Client: How does a small helical binder grip a site made largely of loops, where aromatic side chains sit among charges and backbone groups in need of hydrogen bonds? My target is the 2',3'-cyclic-nucleotide 3'-phosphodiesterase of Phaeosphaeria nodorum.

Target sequence: MPGSSLWLLPPKSHRLNSILPTLIDQTSSHFGSAHRFLPHVTITSEISPSTHSPNPQAWLDSLEISSGDKIEVMFEKLASEDVFFRKLYIKCHKTEGLKKLAVLCRREVEGFGEEREAAKWATESYNPHLSLLYHDCPSIDASGLAEIEKLAQSTGVNLNGQSDLGGWSGGRLVLVPTDKSIDQWSPIAEREL

Starting 75-residue minibinder: SDEEDIEELLNFLENHKEARKDALFKILYFLAKIFKFLVGIRVALGGDKDEELNKKIKTTKKRIFKTYDKIQQQF

Here is the predicted structure of the unmutated complex.
């Protein structure tokens, strides 16, 4: 059921923090969407607000995130679906560190408290991605994807995962009330990884 | 409770009207509205004494959760 999300953002000093908002703005303007949002890779969603109430920051800080595995975001390619929230996005590789973070965070979701259930979800249902466009238009065709590939290249983003602008290591884990309107999607807690 | 969960789902769908153009969200919104209507009838009839109504509520709830699982939405 709808609830809060945990998002992974680039580290504070990473150039993608300024580049990706520009890419989202340009992509959304190109296709005629007014929606703007922080660039993110969703780790999990459907966290009940009661889980992190009354002190979301203390709750986020309480998560036992292992320091032993590197958390890597690695871009793979652009993709489009006939789905409003996945209209156009950067598909990311399901790296081992990202998958383990997803398992740990998914255990905070009702019905996934056992590691077996969270791990099954992470393997079968979790598809890491960074959205560029939310829109009710049809899926974006090959010509539209090629235009956004050129736009991404002009901003310096490496959609194939190569170099410093093909993803990031670590980052910021943020809690966002994504059960609200998109214009209200702002972090209410933050933790560096 | 399932009724609270479906009410939260309905509120989410009301806040994302553009997303309701998606076939699965459209179906989900329709089912959530039917569920709320049927629960309203049950309250007006004084509780869960009507077996046919209880069956319709249970069936509608099952379809809501099954449809939601198909979406697998991550925001």
């Amino acid at each position: 059921m709808p609830g809060s999300s945990l998002w992974l953002l680039p580290p504070k000093s990473h150039r993608l923090n300024s580049i990706l908002p520009t890419l989202i703005d340009q992509t959304s303007s190109h296709f005629g969407s007014a929606h703007r949002f922080l660039p993110h890779v969703t780790i999990t969603s459907e966290i009940s607000p009661s889980t992190h109430s009354p002190n979301p920051q203390a709750w986020l800080d309480s998560l036992e995130i292992s320091s032993g595995d590197k958390i890597e975001v690695m871009f793979e390619k652009l993709a489009s679906e006939d789905v409003f929230f996945r209209k156009l996005y950067i598909k990311c590789h399901k790296t081992e560190g990202l998958k383990k973070l997803a398992v740990l965070c998914r255990r905070e979701v009702e019905g996934f408290g056992e590691e077996r259930e969270a791990a099954k979800w992470a393997t079968e249902s979790y598809n890491p991605h960074l959205s560029l466009l939310y829109h009710d238009c049809p899926s974006i065709d090959a010509s539209g994807l090629a235009e956004i590939e050129k736009l991404a290249q002009s901003t310096g983003v490496n959609l194939n995962g190569q170099s410093d602008l093909g993803g990031w290591s670590g980052g910021r884990l943020v809690l966002v009330p994504t059960d609200k309107s998109i214009d209200q999607w702002s972090p209410i807690a933050e933790r560096e990884l | 409770s399932d009724e609270e969960d479906i009410e939260e789902l309905l509120n989410f769908l009301e806040n994302h009207k553009e997303a309701r153009k998606d076939a699965l969200f459209k179906i989900l919104y329709f089912l959530a509205k039917i569920f709320k209507f049927l629960v309203g009838i049950r309250v007006a009839l004084g509780g869960d004494k009507d077996e046919e109504l209880n069956k319709k509520i249970k069936t509608t709830k099952k379809r809501i959760f099954k449809t939601y699982d198909k979406i697998q939405q991550q925001f």

Consultant: It has to cover nonpolar surface without stranding polar groups. All the structures and binding outcomes here come from computation, not from measurement. We compare each variant with the baseline, the best design up to that point.

Client: What does I64V/F65M do in the binder's third helix?

Consultant: Predicted binding is about the same, so the baseline stays. Contact with target M1 passes from position 65 to position 64, and that trade may explain the tie.

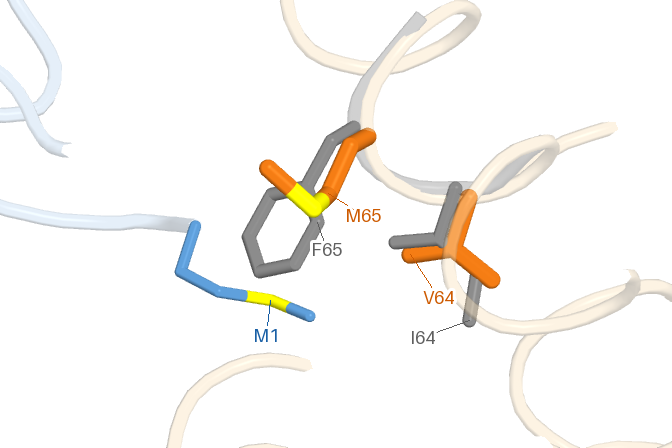
I64V/F65M beside target M1, with the old binder laid onto the new pose, old side chains gray, new ones orange and target residues blue. Each close-up shows one of several predicted models, with close polar atoms joined by dashes; a bond that most other predictions lack is treated as absent in the text.

Client: And Y68V/Q74L, further along that helix?

Consultant: The pair is predicted to improve binding and becomes the baseline. V68 keeps the tyrosine's contacts with target M1, P2 and E46, minus the hydrogen bond to E46. Position 74 leaves target W121, S125 and Y126 to lie against R86, its backbone bonding to H129. Leucine may suit the arginine's hydrocarbon stem, but the binder also shifts, and neither substitution can be credited alone.

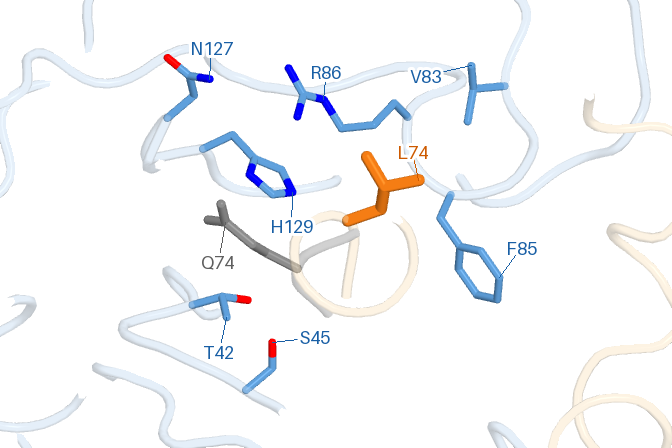
Q74L with nearby target residues, including F85, R86 and H129.

Client: What about F65H/Q72H, also in the third helix?

Consultant: It comes out behind in the prediction and is dropped. H65 bonds to the backbone of target M1, which phenylalanine only grazes. Position 72 exchanges a bond to the target's backbone at G3 for one at E46, and touches P2 and S45. These added contacts don't explain the setback.

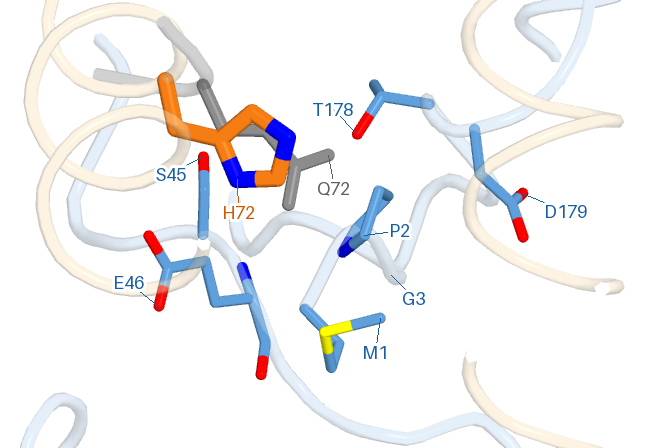
Q72H among target residues including P2, G3, S45 and E46.

Client: How does F65M fare alone?

Consultant: Expected affinity hardly moves, and the baseline stands. The flexible methionine reaches target E110 instead of brushing M1 and E46, apparently to little effect.

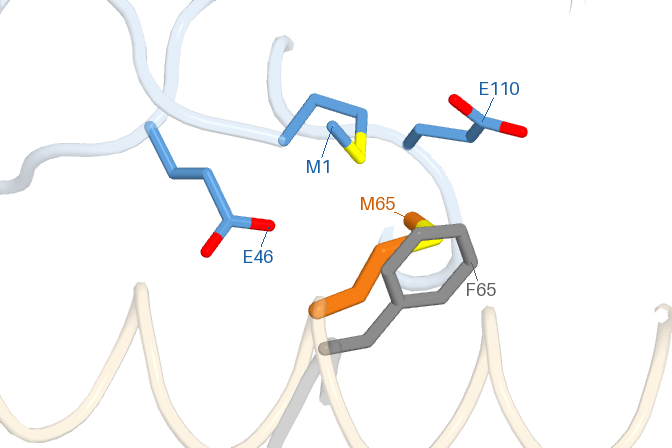
F65M with target M1, E46 and E110.

Client: And Q73I, near the end of that helix?

Consultant: This substitution is predicted to impair binding, so glutamine stays. Q73 hydrogen-bonds to target S45 and rests against W121, whereas isoleucine only skims S45 and E46. The binder shifts, and its N15 loses hold of target D179 and K180. A polar side chain here probably helps set the binder's position.

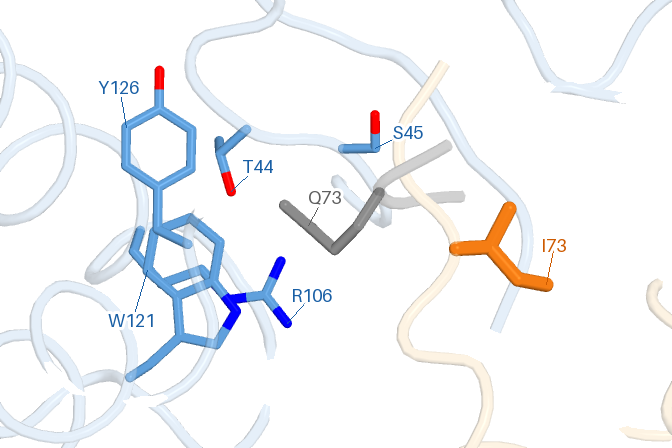
Q73I near target S45, W121 and Y126.

Client: What happens with T60V, earlier in the helix?

Consultant: The prediction is essentially level, and T60 is retained. Neither threonine nor the similarly shaped valine makes lasting contact with the target.

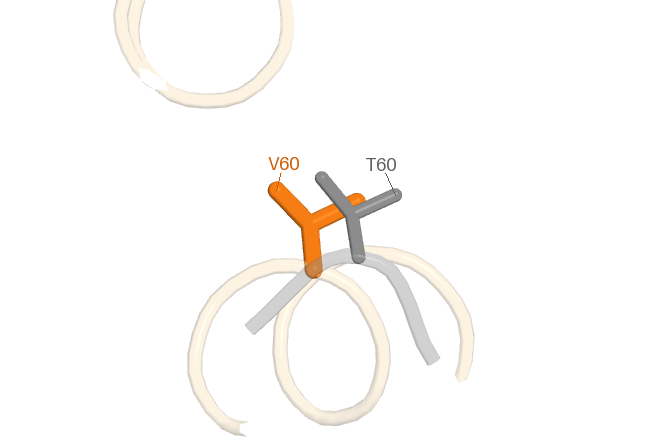
T60V, with no target residue near enough to draw.

Client: Suppose the binder's C-terminal residue changes too, in F65M/F75M?

Consultant: That variant is a better predicted binder, and both substitutions carry forward. M65 lies against target M1 and E110. M75 occupies the phenylalanine's place among target F85, T178 and W185, while its backbone bonds switch from H40, T42 and Y134 to W7 and H40. Since F65M alone is neutral, F75M likely makes the difference, by itself or in combination. A flexible chain may fill this pocket while letting the terminus settle more comfortably.

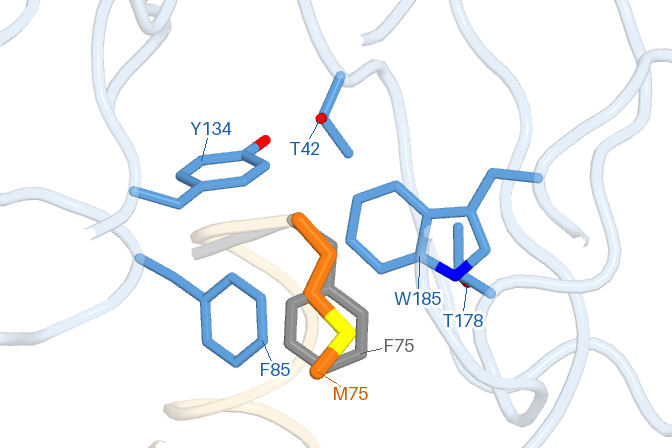
F75M with target T42, F85, Y134, T178 and W185.

Client: What of D22V/M75W, which also alters the loop after the binder's first helix?

Consultant: It is expected to reduce affinity sharply and is set aside. V22 touches more of the target but lacks the aspartate's bond to the backbone of F84. W75 keeps the pocket contacts and bonds to target S5 and T178, yet its backbone trades W7 and H40 for T42, and the binder moves. Excess bulk, the lost loop bond or both could be responsible.

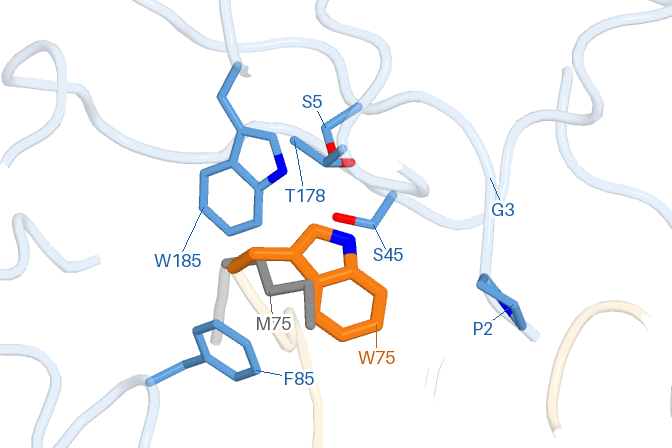
M75W among target residues including S5, F85, T178 and W185.

Client: How about H16F in the first helix?

Consultant: Predicted binding is much the same, so histidine remains. It hydrogen-bonds to the target's backbone at T178 and K180. Phenylalanine cannot, but adds contact with D179 and I182, which may compensate.

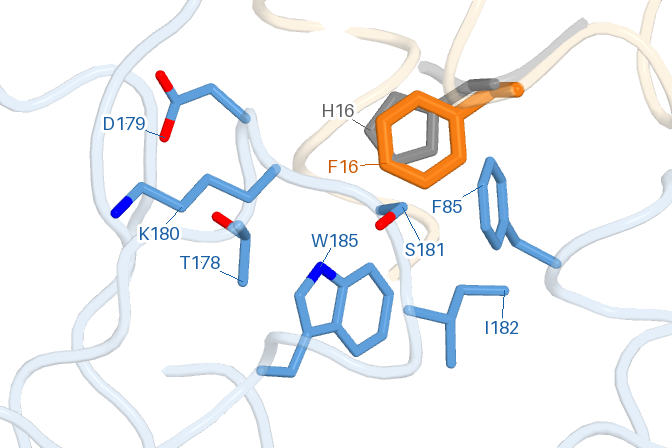
H16F beside target F85, W185 and the stretch from T178 to I182.

Client: And V68Y/D69N, back in the third helix?

Consultant: This is a poorer predicted binder, and the baseline holds. N69 removes a like-charge pairing with target E46, but replaces the salt bridge to R106 with a hydrogen bond and loses the bond to W121. Y68 touches target M1 in place of E46, while binder D5 and L9 lose M1. Either the missing charge or the larger ring could be the cost.

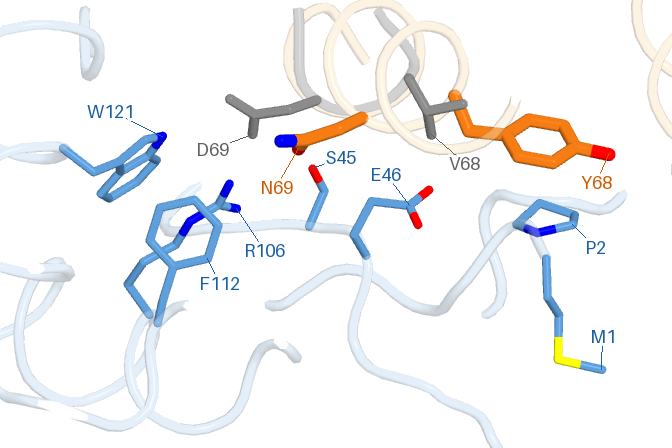
V68Y/D69N with target residues including M1, E46, R106 and W121.

Client: What does F12I/D22V do, in the first helix and following loop?

Consultant: It is predicted to diminish binding greatly and is discarded. In the baseline, F12 lies against target P2 and D179, and D22 holds V83 and F84. The variant has no reliable placement, so its contacts can't be read. D22V now features in two large losses, which casts suspicion on it without isolating it.

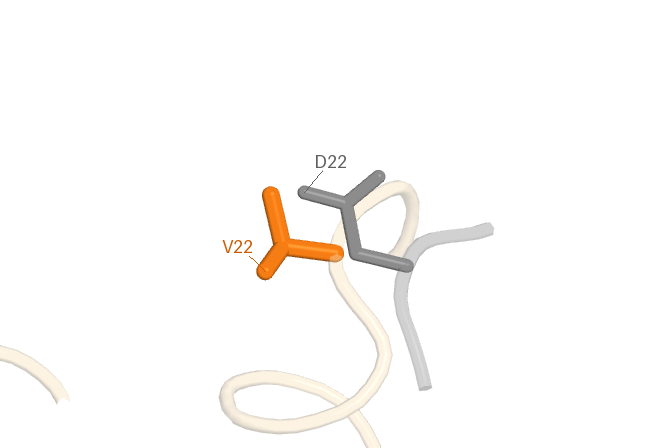
D22V, with the old binder laid onto the new pose and no target residue close enough to show.

Client: And L74S, at the tip of the third helix?

Consultant: Serine is predicted to boost binding slightly, giving a new baseline. It keeps the leucine's contacts with target F85 and R86, adds a hydrogen bond to R86, and bonds through its backbone to H129. A small polar group seems to suit this spot a little better.

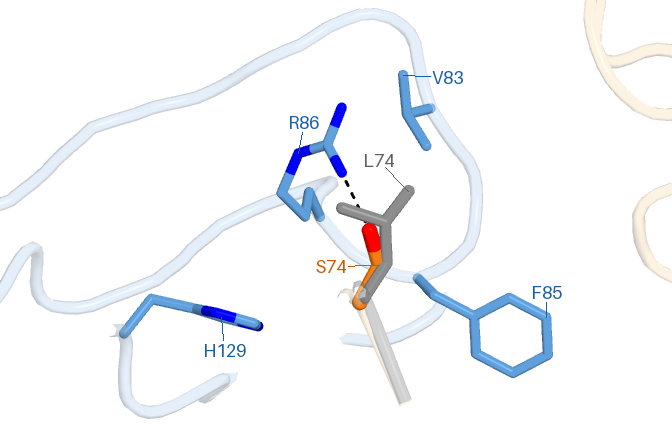
L74S with target V83, F85, R86 and H129.

Client: What does H16F do on this baseline?

Consultant: It again ties in the prediction and isn't kept. Hydrogen bonds to the target's backbone give way to packing against F85, D179 and K180, apparently an even exchange.

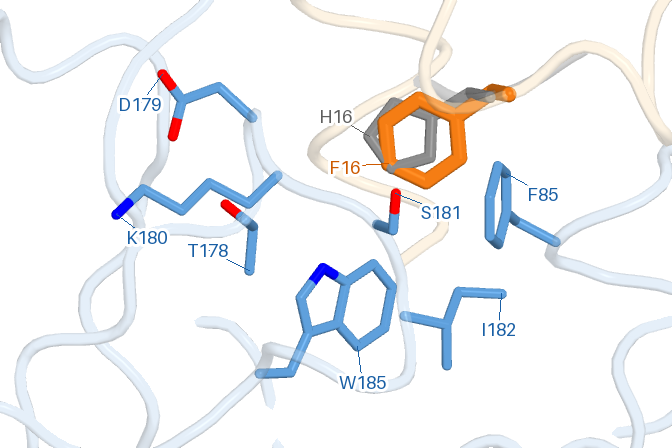
H16F with target residues including F85, T178, K180 and W185.

Client: And F25M/K33D in the second helix?

Consultant: Expected affinity is about unchanged, so neither is adopted. M25 loses the ring's contact with target F85, though binder H16 and I71 now touch that residue, perhaps making up for it. Position 33 has no persistent target contact with either charge.

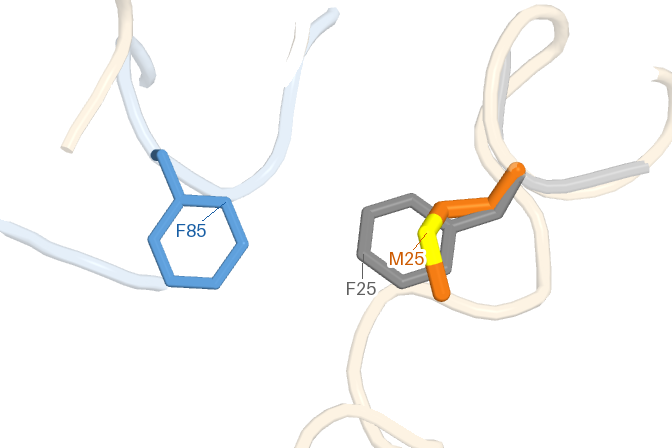
F25M with target F85.

Client: Which design is best overall?

Consultant: The one carrying F65M/Y68V/Q74S/F75M relative to the start. It is a far better predicted binder, with a confidently modelled interface.

Its sequence: SDEEDIEELLNFLENHKEARKDALFKILYFLAKIFKFLVGIRVALGGDKDEELNKKIKTTKKRIMKTVDKIQQSM

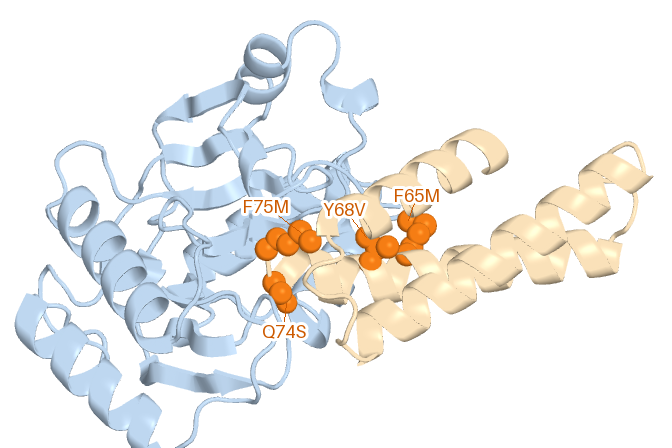
The whole final complex, with the target pale blue, the binder pale orange and side chains that differ from the start as orange spheres.

Client: So what does this target want from a binder?

Consultant: The predictions favor a C-terminus that packs and hydrogen-bonds at once. That means flexible, nonpolar methionine at binder position 75 against target F85, T178 and W185, a small polar residue at 74 beside target R86, and hydrogen-bonding glutamine at 73 rather than isoleucine.

With less certainty, because the substitutions come in pairs, they favor compact valine at binder position 68, aspartate at 69 facing target R106, glutamine at 72, an aromatic ring at 12 against target P2, and aspartate at 22 bonding to the backbone of target F84. Binder position 16 accepts histidine or phenylalanine, 65 accepts phenylalanine or methionine, and 25, 33, 60 and 64 tolerate the substitutions tried. Above all, the predictions argue against valine at 22 combined with either tryptophan at 75 or isoleucine at 12.